# Reading an interface: a minibinder for ribosomal protein bS20

Our starting design is a helical minibinder of 94 residues. Its target is the small ribosomal subunit protein bS20 from Myxococcia, possibly just one domain of it. All structures and outcomes here are computed, and none comes from an assay.

Target sequence: MAHHKQAEKRNRQSQRRALRNKSVRTGVRTAIKKLRQALARAKPEEVQGLLRQAIRMLDRAHSKGVLTRRAASRRISQVARAAAAATRAKS

Starting design: DDDDDEDYYIAFIAIFQIIVRVLERQPPSKELTELIKALKRLVRVLPRAGGDDGDDAVDAAIDEAIRAARRYGGNNDFVRLLRELIRLFERYRR

Structure prediction before any mutation:
Amino acid sequence: MAHHKQAEKRNRQSQRRALRNKSVRTGVRTAIKKLRQALARAKPEEVQGLLRQAIRMLDRAHSKGVLTRRAASRRISQVARAAAAATRAKS
Amino acid sequence: DDDDDEDYYIAFIAIFQIIVRVLERQPPSKELTELIKALKRLVRVLPRAGGDDGDDAVDAAIDEAIRAARRYGGNNDFVRLLRELIRLFERYRR
Repeated sequence: MAHHKQAEKRNRQSQRRALRNKSVRTGVRTAIKKLRQALARAKPEEVQGLLRQAIRMLDRAHSKGVLTRRAASRRISQVARAAAAATRAKS
Repeated sequence: DDDDDEDYYIAFIAIFQIIVRVLERQPPSKELTELIKALKRLVRVLPRAGGDDGDDAVDAAIDEAIRAARRYGGNNDFVRLLRELIRLFERYRR
């Protein structure tokens, strides 16, 4: 009976998926951070390239199943309130 | 996939807001004003996406943002990237 080998294989696969998912999430966060920094420095030519990179990272996250619709309503509301405040700010 | 605890609505909201800030620096036009309005509405309705009636409002805002982006600049590279982002968000919801 190879029950332990099957459990070990499944565990290794789950760990590899978890590491890949964390790496993809980190890439998305880094791309957003770079965009915010470029905007704060008023470097619009950099913003387009960084936007392309961020879209690429989000597309990868979606195709790998890392990007999901599962949402905590509180987290979304917190981000939306911060977003609304920033939108009212004049450049 | 189901073990992902990250909600990327935060990521989409942040990027849409950055795009609005970039667009606000462009020369004004009727089409630009409508695009900025559509994107701001999209960002405003996203917190309702998890609610019972909020998905209809988000879908309407997505459709309006796509139409406004096409009117503003159909072959502009920046606007093309914006449309790609909006369509990626639409796919993410399905």

The binder sits on a largely helical surface, mainly through its helices 1 and 4. In helix 1, F12, I15, I18 and I19 meet target L58, I32, L35 and L51, respectively, while D4 and E6 form salt bridges with target R25 and R29. Helix 4 lays F78, L81, L85, L88 and Y92 along the target from L51 to T68. Each step mutates the parent, meaning the best design so far, and is judged against it.

## Step 1: Y to M at position 92

Y to M at position 92 has no predicted effect on binding, so the parent stays. In helix 4, Y92 packs against target L67 and T68 and hydrogen bonds to the T68 backbone. Methionine loses that bond but keeps L67 and reaches target H62, which suggests that nonpolar packing can suffice here.

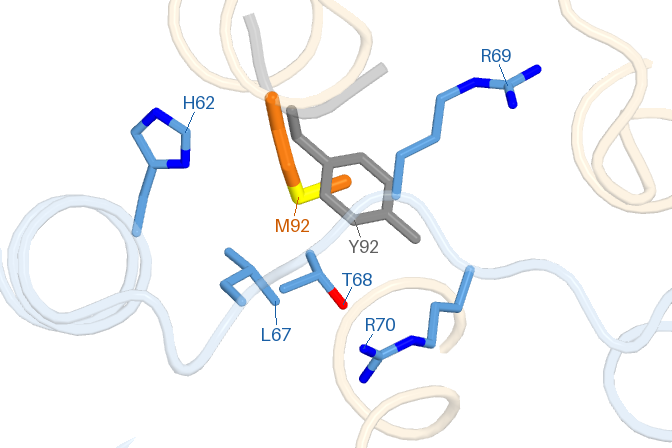
Y to M at position 92 near target H62, L67 and T68, with the old side chain gray, the new one orange and target residues blue. Dashes in these pictures mark polar contacts in a single prediction; some don't hold up in repeat predictions, and the text doesn't count them.

## Step 2: A to Q at position 14

A to Q at position 14 likely makes a tighter binder, and this becomes the parent. The helix 1 alanine only grazes target I32 and R36, whereas glutamine packs against I32. Its longer side chain plausibly fills space that a methyl group leaves empty.

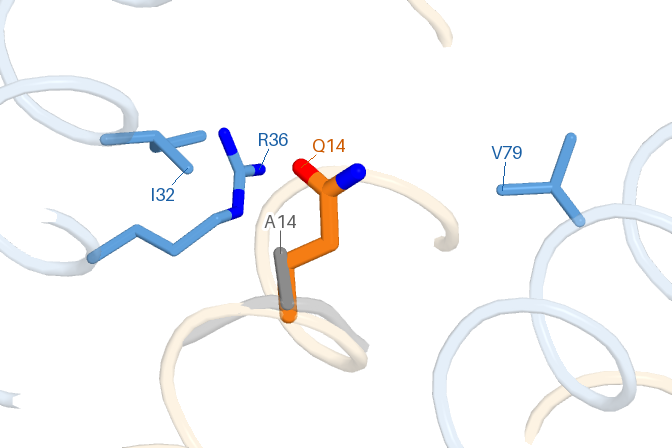
A to Q at position 14, with target I32, R36 and V79.

## Step 3: L to Q at position 81

Probably, L to Q at position 81 leaves the binder holding the target less tightly, so we discard it. This helix 4 leucine contacts target L51, R52 and I55. Glutamine keeps only R52, and the pose shifts. A polar amide seems a poor partner for the two aliphatic residues.

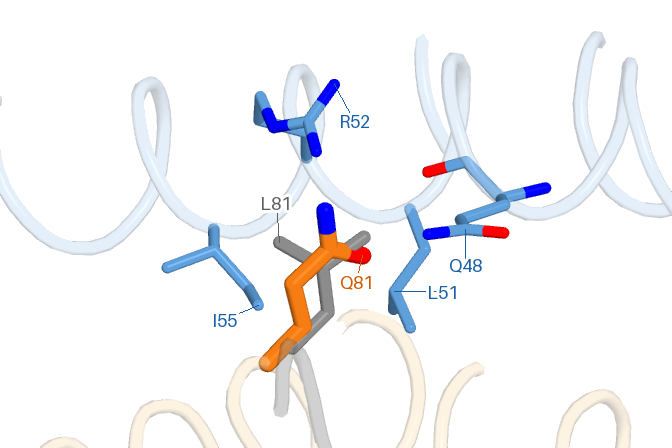
L to Q at position 81, with target L51, R52 and I55 and the old binder overlaid on the new pose.

## Step 4: D to W at position 5

D to W at position 5 is predicted to be unfavorable and is dropped. Early in helix 1, D5 forms a salt bridge with target R70. Tryptophan instead lies against target T68, R69, R70 and I76 and hydrogen bonds to the R69 backbone. The added contact does not explain the setback, though losing the charge pair may contribute.

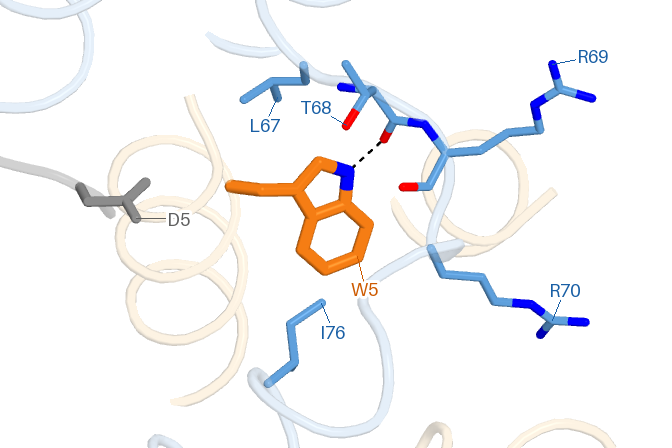
D to W at position 5, with target T68, R69, R70 and I76 and the old binder overlaid on the new pose.

## Step 5: I to F at position 18, F to L at position 78

I to F at position 18 with F to L at position 78 likely makes a looser binder, and neither is kept. In the parent, I18 meets target L35, R36 and L39, and F78 meets target Q48 and L51. The mutant cannot be placed reliably. Both changes preserve hydrophobicity, so shape may matter, but we cannot say at which position.

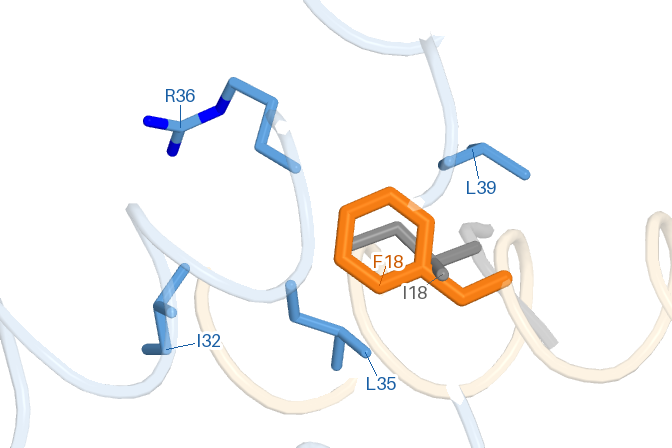
I to F at position 18, with target L35, R36 and L39.

## Step 6: L to Y at position 88

L to Y at position 88 probably weakens binding, so the parent stands. L88, in helix 4, rests on target L58 and D59. With tyrosine there is no dependable pose to inspect, but a large, rigid ring may simply not fit.

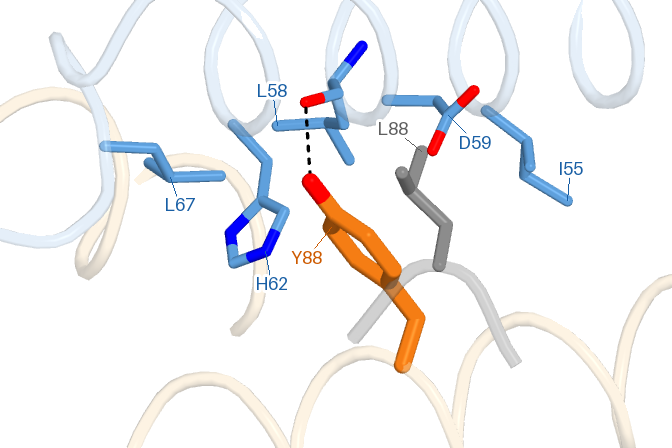
L to Y at position 88, with target L58, D59 and H62.

## Step 7: A to Q at position 11, L to Y at position 81

A to Q at position 11 plus L to Y at position 81 is strongly unfavorable in the prediction and is rejected. A11 lies just within reach of target V28, I32 and L58, while L81 packs on target L51, R52 and I55. The mutant's placement is uncertain. Either change could crowd a nonpolar surface with a larger, more polar group.

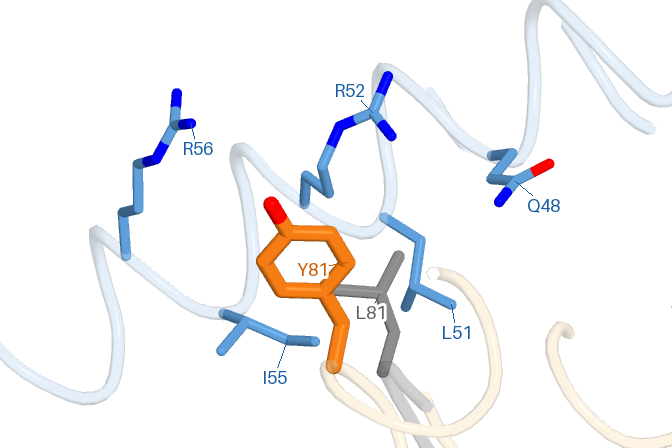
L to Y at position 81, with target L51, R52 and I55.

## Step 8: D to E at position 4, R to E at position 21, D to V at position 77

Together, D to E at position 4, R to E at position 21 and D to V at position 77 likely tighten binding, giving a new parent. D4 only brushes target R29, whereas the longer E4 packs and forms a salt bridge with target R25. E21 keeps the arginine's contact with target L39. V77 packs against target Q48, which aspartate hardly reached. Better charge matching and added packing are both plausible, and no single mutation can take the credit.

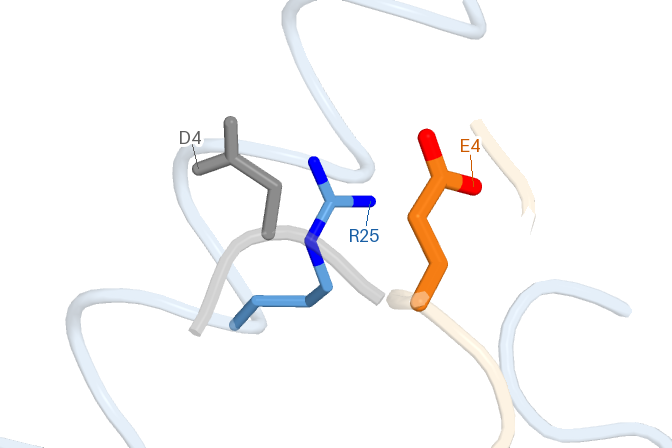
D to E at position 4, with target R25 and the old binder overlaid on the new pose.

## Step 9: Y to F at position 8, I to Q at position 10, Y to W at position 92

Probably, Y to F at position 8, I to Q at position 10 and Y to W at position 92 leave binding just as tight, so we keep the parent. F8 retains target R25 and L67, trading L58 and V66 for V24. Q10 loses isoleucine's contact with target V79. W92 preserves packing on target L67, T68 and R69 and adds a hydrogen bond to the T68 backbone. Gains and losses may cancel.

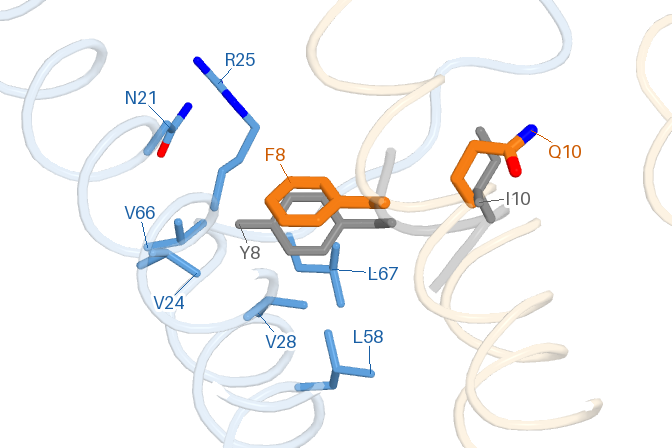
Y to F at position 8 and I to Q at position 10, with target V24, R25, L58, V66 and L67.

## Step 10: R to Q at position 94

R to Q at position 94 has no predicted effect and is not retained. Neither side chain makes lasting contact with the target from the binder's final position, which presumably explains the indifference.

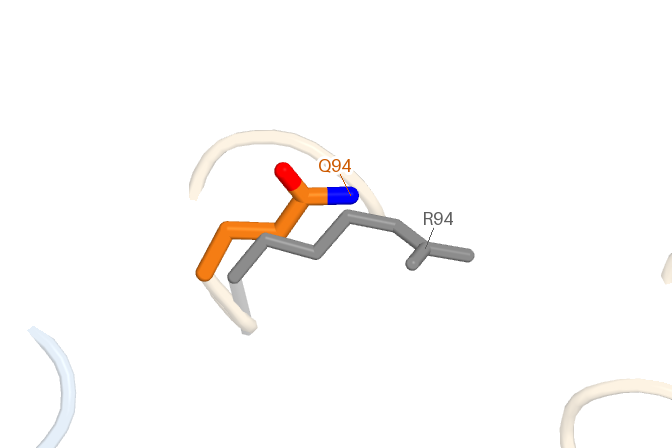
R to Q at position 94, with no target residue near enough to draw.

## Step 11: L to V at position 88

L to V at position 88 likely makes a tighter binder and is carried forward. Leucine touches target L58, D59 and H62, and valine keeps L58 and D59. Elsewhere, binder Y9 regains target I76. Read alongside tyrosine in step 6, this suggests a cramped site that suits a compact side chain.

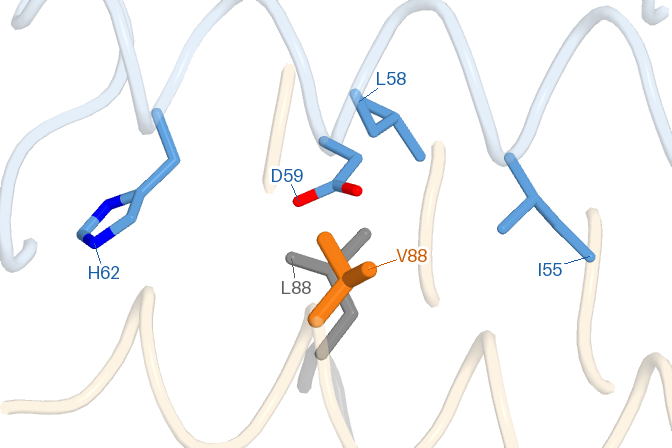
L to V at position 88, with target L58, D59 and H62.

## Step 12: F to Y at position 78, L to P at position 85

F to Y at position 78 with L to P at position 85 probably leaves binding much weaker, and both are discarded. F78 contacts target V47, Q48 and L51, but tyrosine keeps only Q48. Proline still touches target I55, as leucine did, yet it lacks a backbone amide hydrogen and may distort helix 4. The two effects cannot be separated.

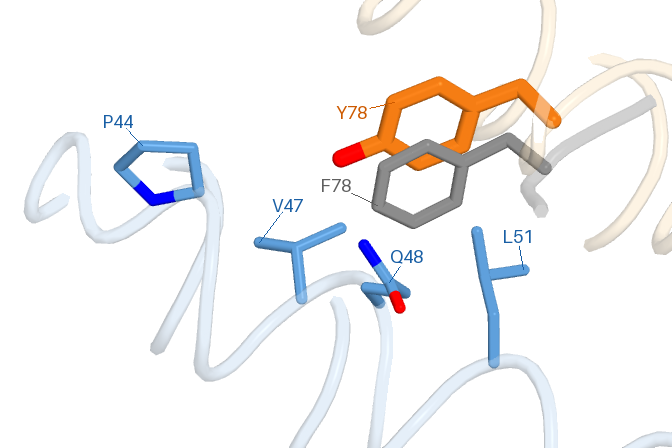
F to Y at position 78, with target V47, Q48 and L51.

## Step 13: Q to L at position 17, F to V at position 78

Q to L at position 17 with F to V at position 78 is predicted to be unfavorable, so the parent remains. In helix 1, Q17 skims target R36, while leucine reaches target T87. V78 keeps target Q48 but loses V47 and L51. Tyrosine lost the same partners, making this packing a reasonable suspect, although position 78 never changes alone.

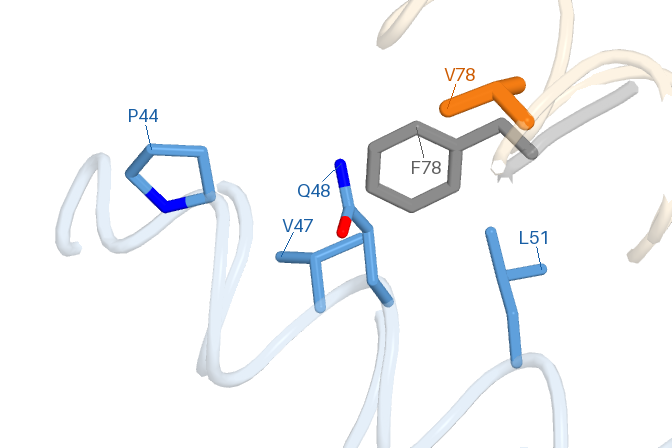
F to V at position 78, with target V47, Q48 and L51.

## Step 14: R to G at position 91

R to G at position 91 likely makes the binder neither tighter nor looser, and it is set aside. The salt bridge from helix 4 to target D59 disappears. The pose shifts, the glycine backbone hydrogen bonds to target H62, and binder Y8 bonds to target N21, perhaps compensating.

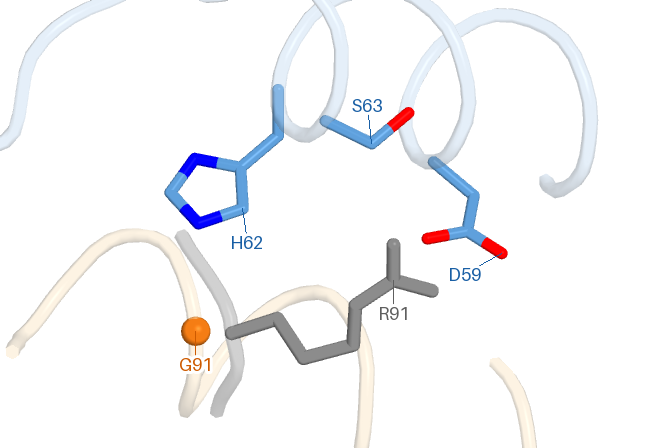
R to G at position 91, with target D59, H62 and S63.

## Step 15: D to N at position 5, F to R at position 12

Probably, D to N at position 5 with F to R at position 12 loosens binding, so neither survives. D5 has no persistent contact in this parent, and asparagine only grazes target V66, L67 and T68. F12 packs against target L58 and L67, while arginine keeps only L58. Placing a charge beside these leucines is the likelier cost, though it is not tested alone.

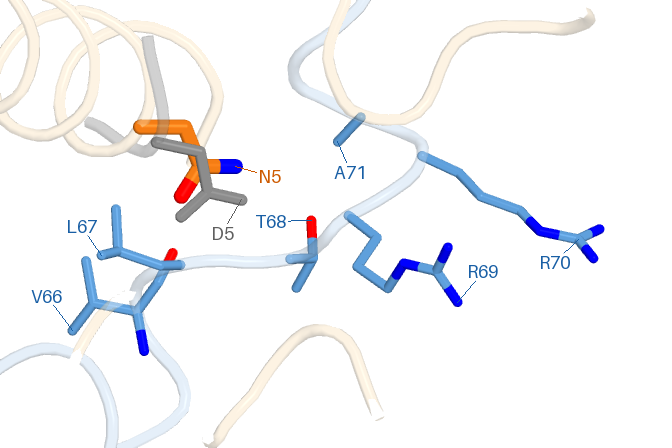
D to N at position 5, with target V66, L67 and T68.

## Step 16: E to N at position 6, R to K at position 93

E to N at position 6 with R to K at position 93 has no predicted effect, and the parent is unchanged. E6 lies against target R75, I76 and V79, and R93 makes a backbone hydrogen bond with target R69. Neither replacement holds a stable contact, so these peripheral interactions appear dispensable.

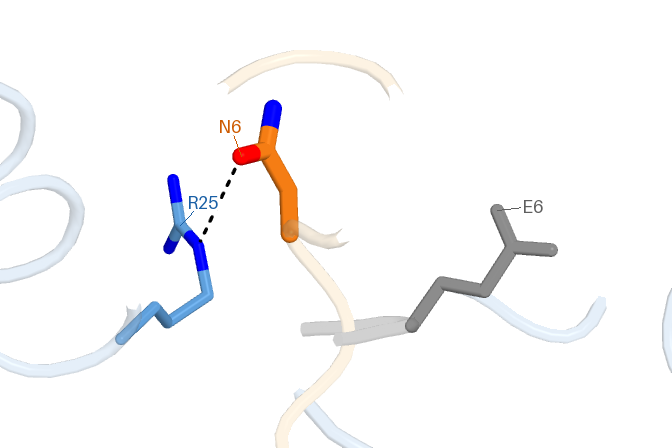
E to N at position 6, with target R25 and the old binder overlaid on the new pose.

## Step 17: R to Q at position 48

R to Q at position 48 likely leaves affinity where it was and is not adopted. In helix 2, the arginine scarcely touches target S77, and glutamine is just as marginal beside target S77 and R81. There seems to be little here to lose.

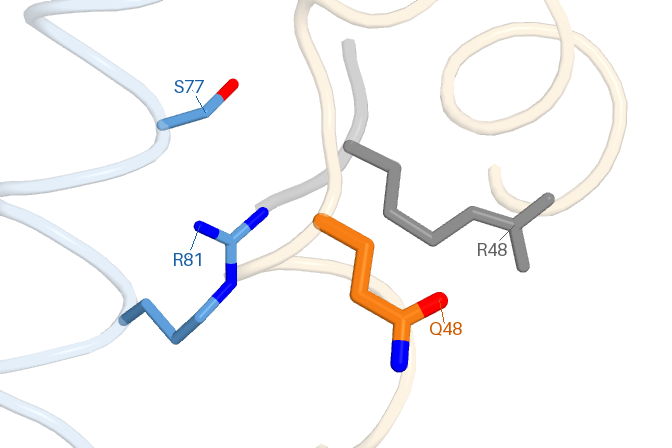
R to Q at position 48, with target S77 and R81.

## Step 18: D to R at position 5, I to L at position 15

D to R at position 5 with I to L at position 15 probably tightens binding, and both are kept. R5 packs against target V66, where aspartate had no steady partner. L15 retains target I32 and adds A54, perhaps because leucine branches farther from the backbone. Binder E6 and D7 also gain salt bridges to target R75, while binder D3 loses its own. Either mutation could be responsible.

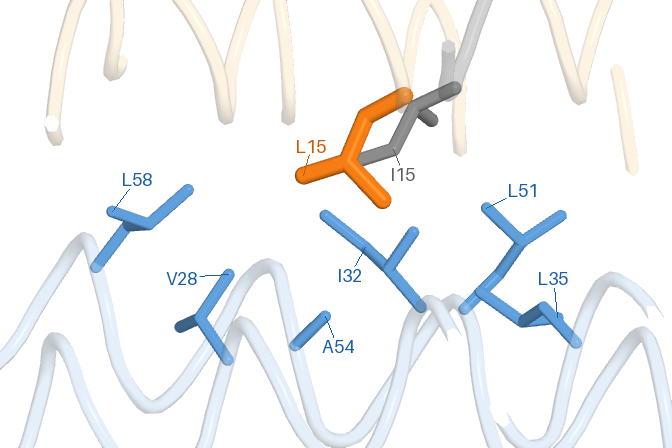
I to L at position 15, with target I32, L51 and A54.

## The final design

The step 18 design is the best overall, with a confidently modelled interface and far better predicted binding than the start. It carries the mutations from steps 2, 8, 11 and 18: E4, R5, Q14, L15, E21, V77 and V88.

Final design: DDDEREDYYIAFIQLFQIIVEVLERQPPSKELTELIKALKRLVRVLPRAGGDDGDDAVDAAIDEAIRAARRYGGNNVFVRLLRELIRVFERYRR

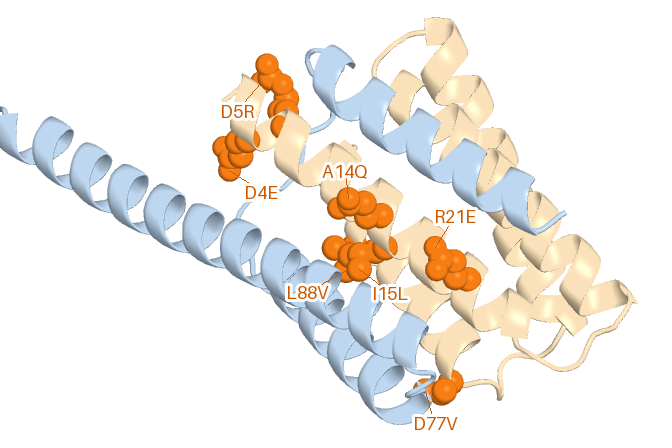
The final complex, with the target pale blue, the binder pale orange and side chains that differ from the start as orange spheres.

## What this target wants

The predictions favor a nonpolar core built from helices 1 and 4. Binder F12, L15, I18 and I19 cover target I32, L35, L51, A54, L58 and L67, while F78, L81 and L85 cover target L51 and I55. The clearest preferences, from single mutations, are leucine over glutamine at 81, compact valine at 88 and glutamine over alanine at 14.

Around that core, the final model pairs binder E4, E6, D7 and E21 with target arginines, though individual salt bridges can be expendable. Position 92 accepts several large side chains that reach target L67, and positions 48, 91, 93 and 94 tolerate the changes tried.

The predictions argue against tryptophan at 5 and tyrosine at 88. With less certainty, because these changes come in pairs, they also discourage arginine at 12, glutamine at 11, phenylalanine at 18, tyrosine at 81, proline at 85 and replacing F78.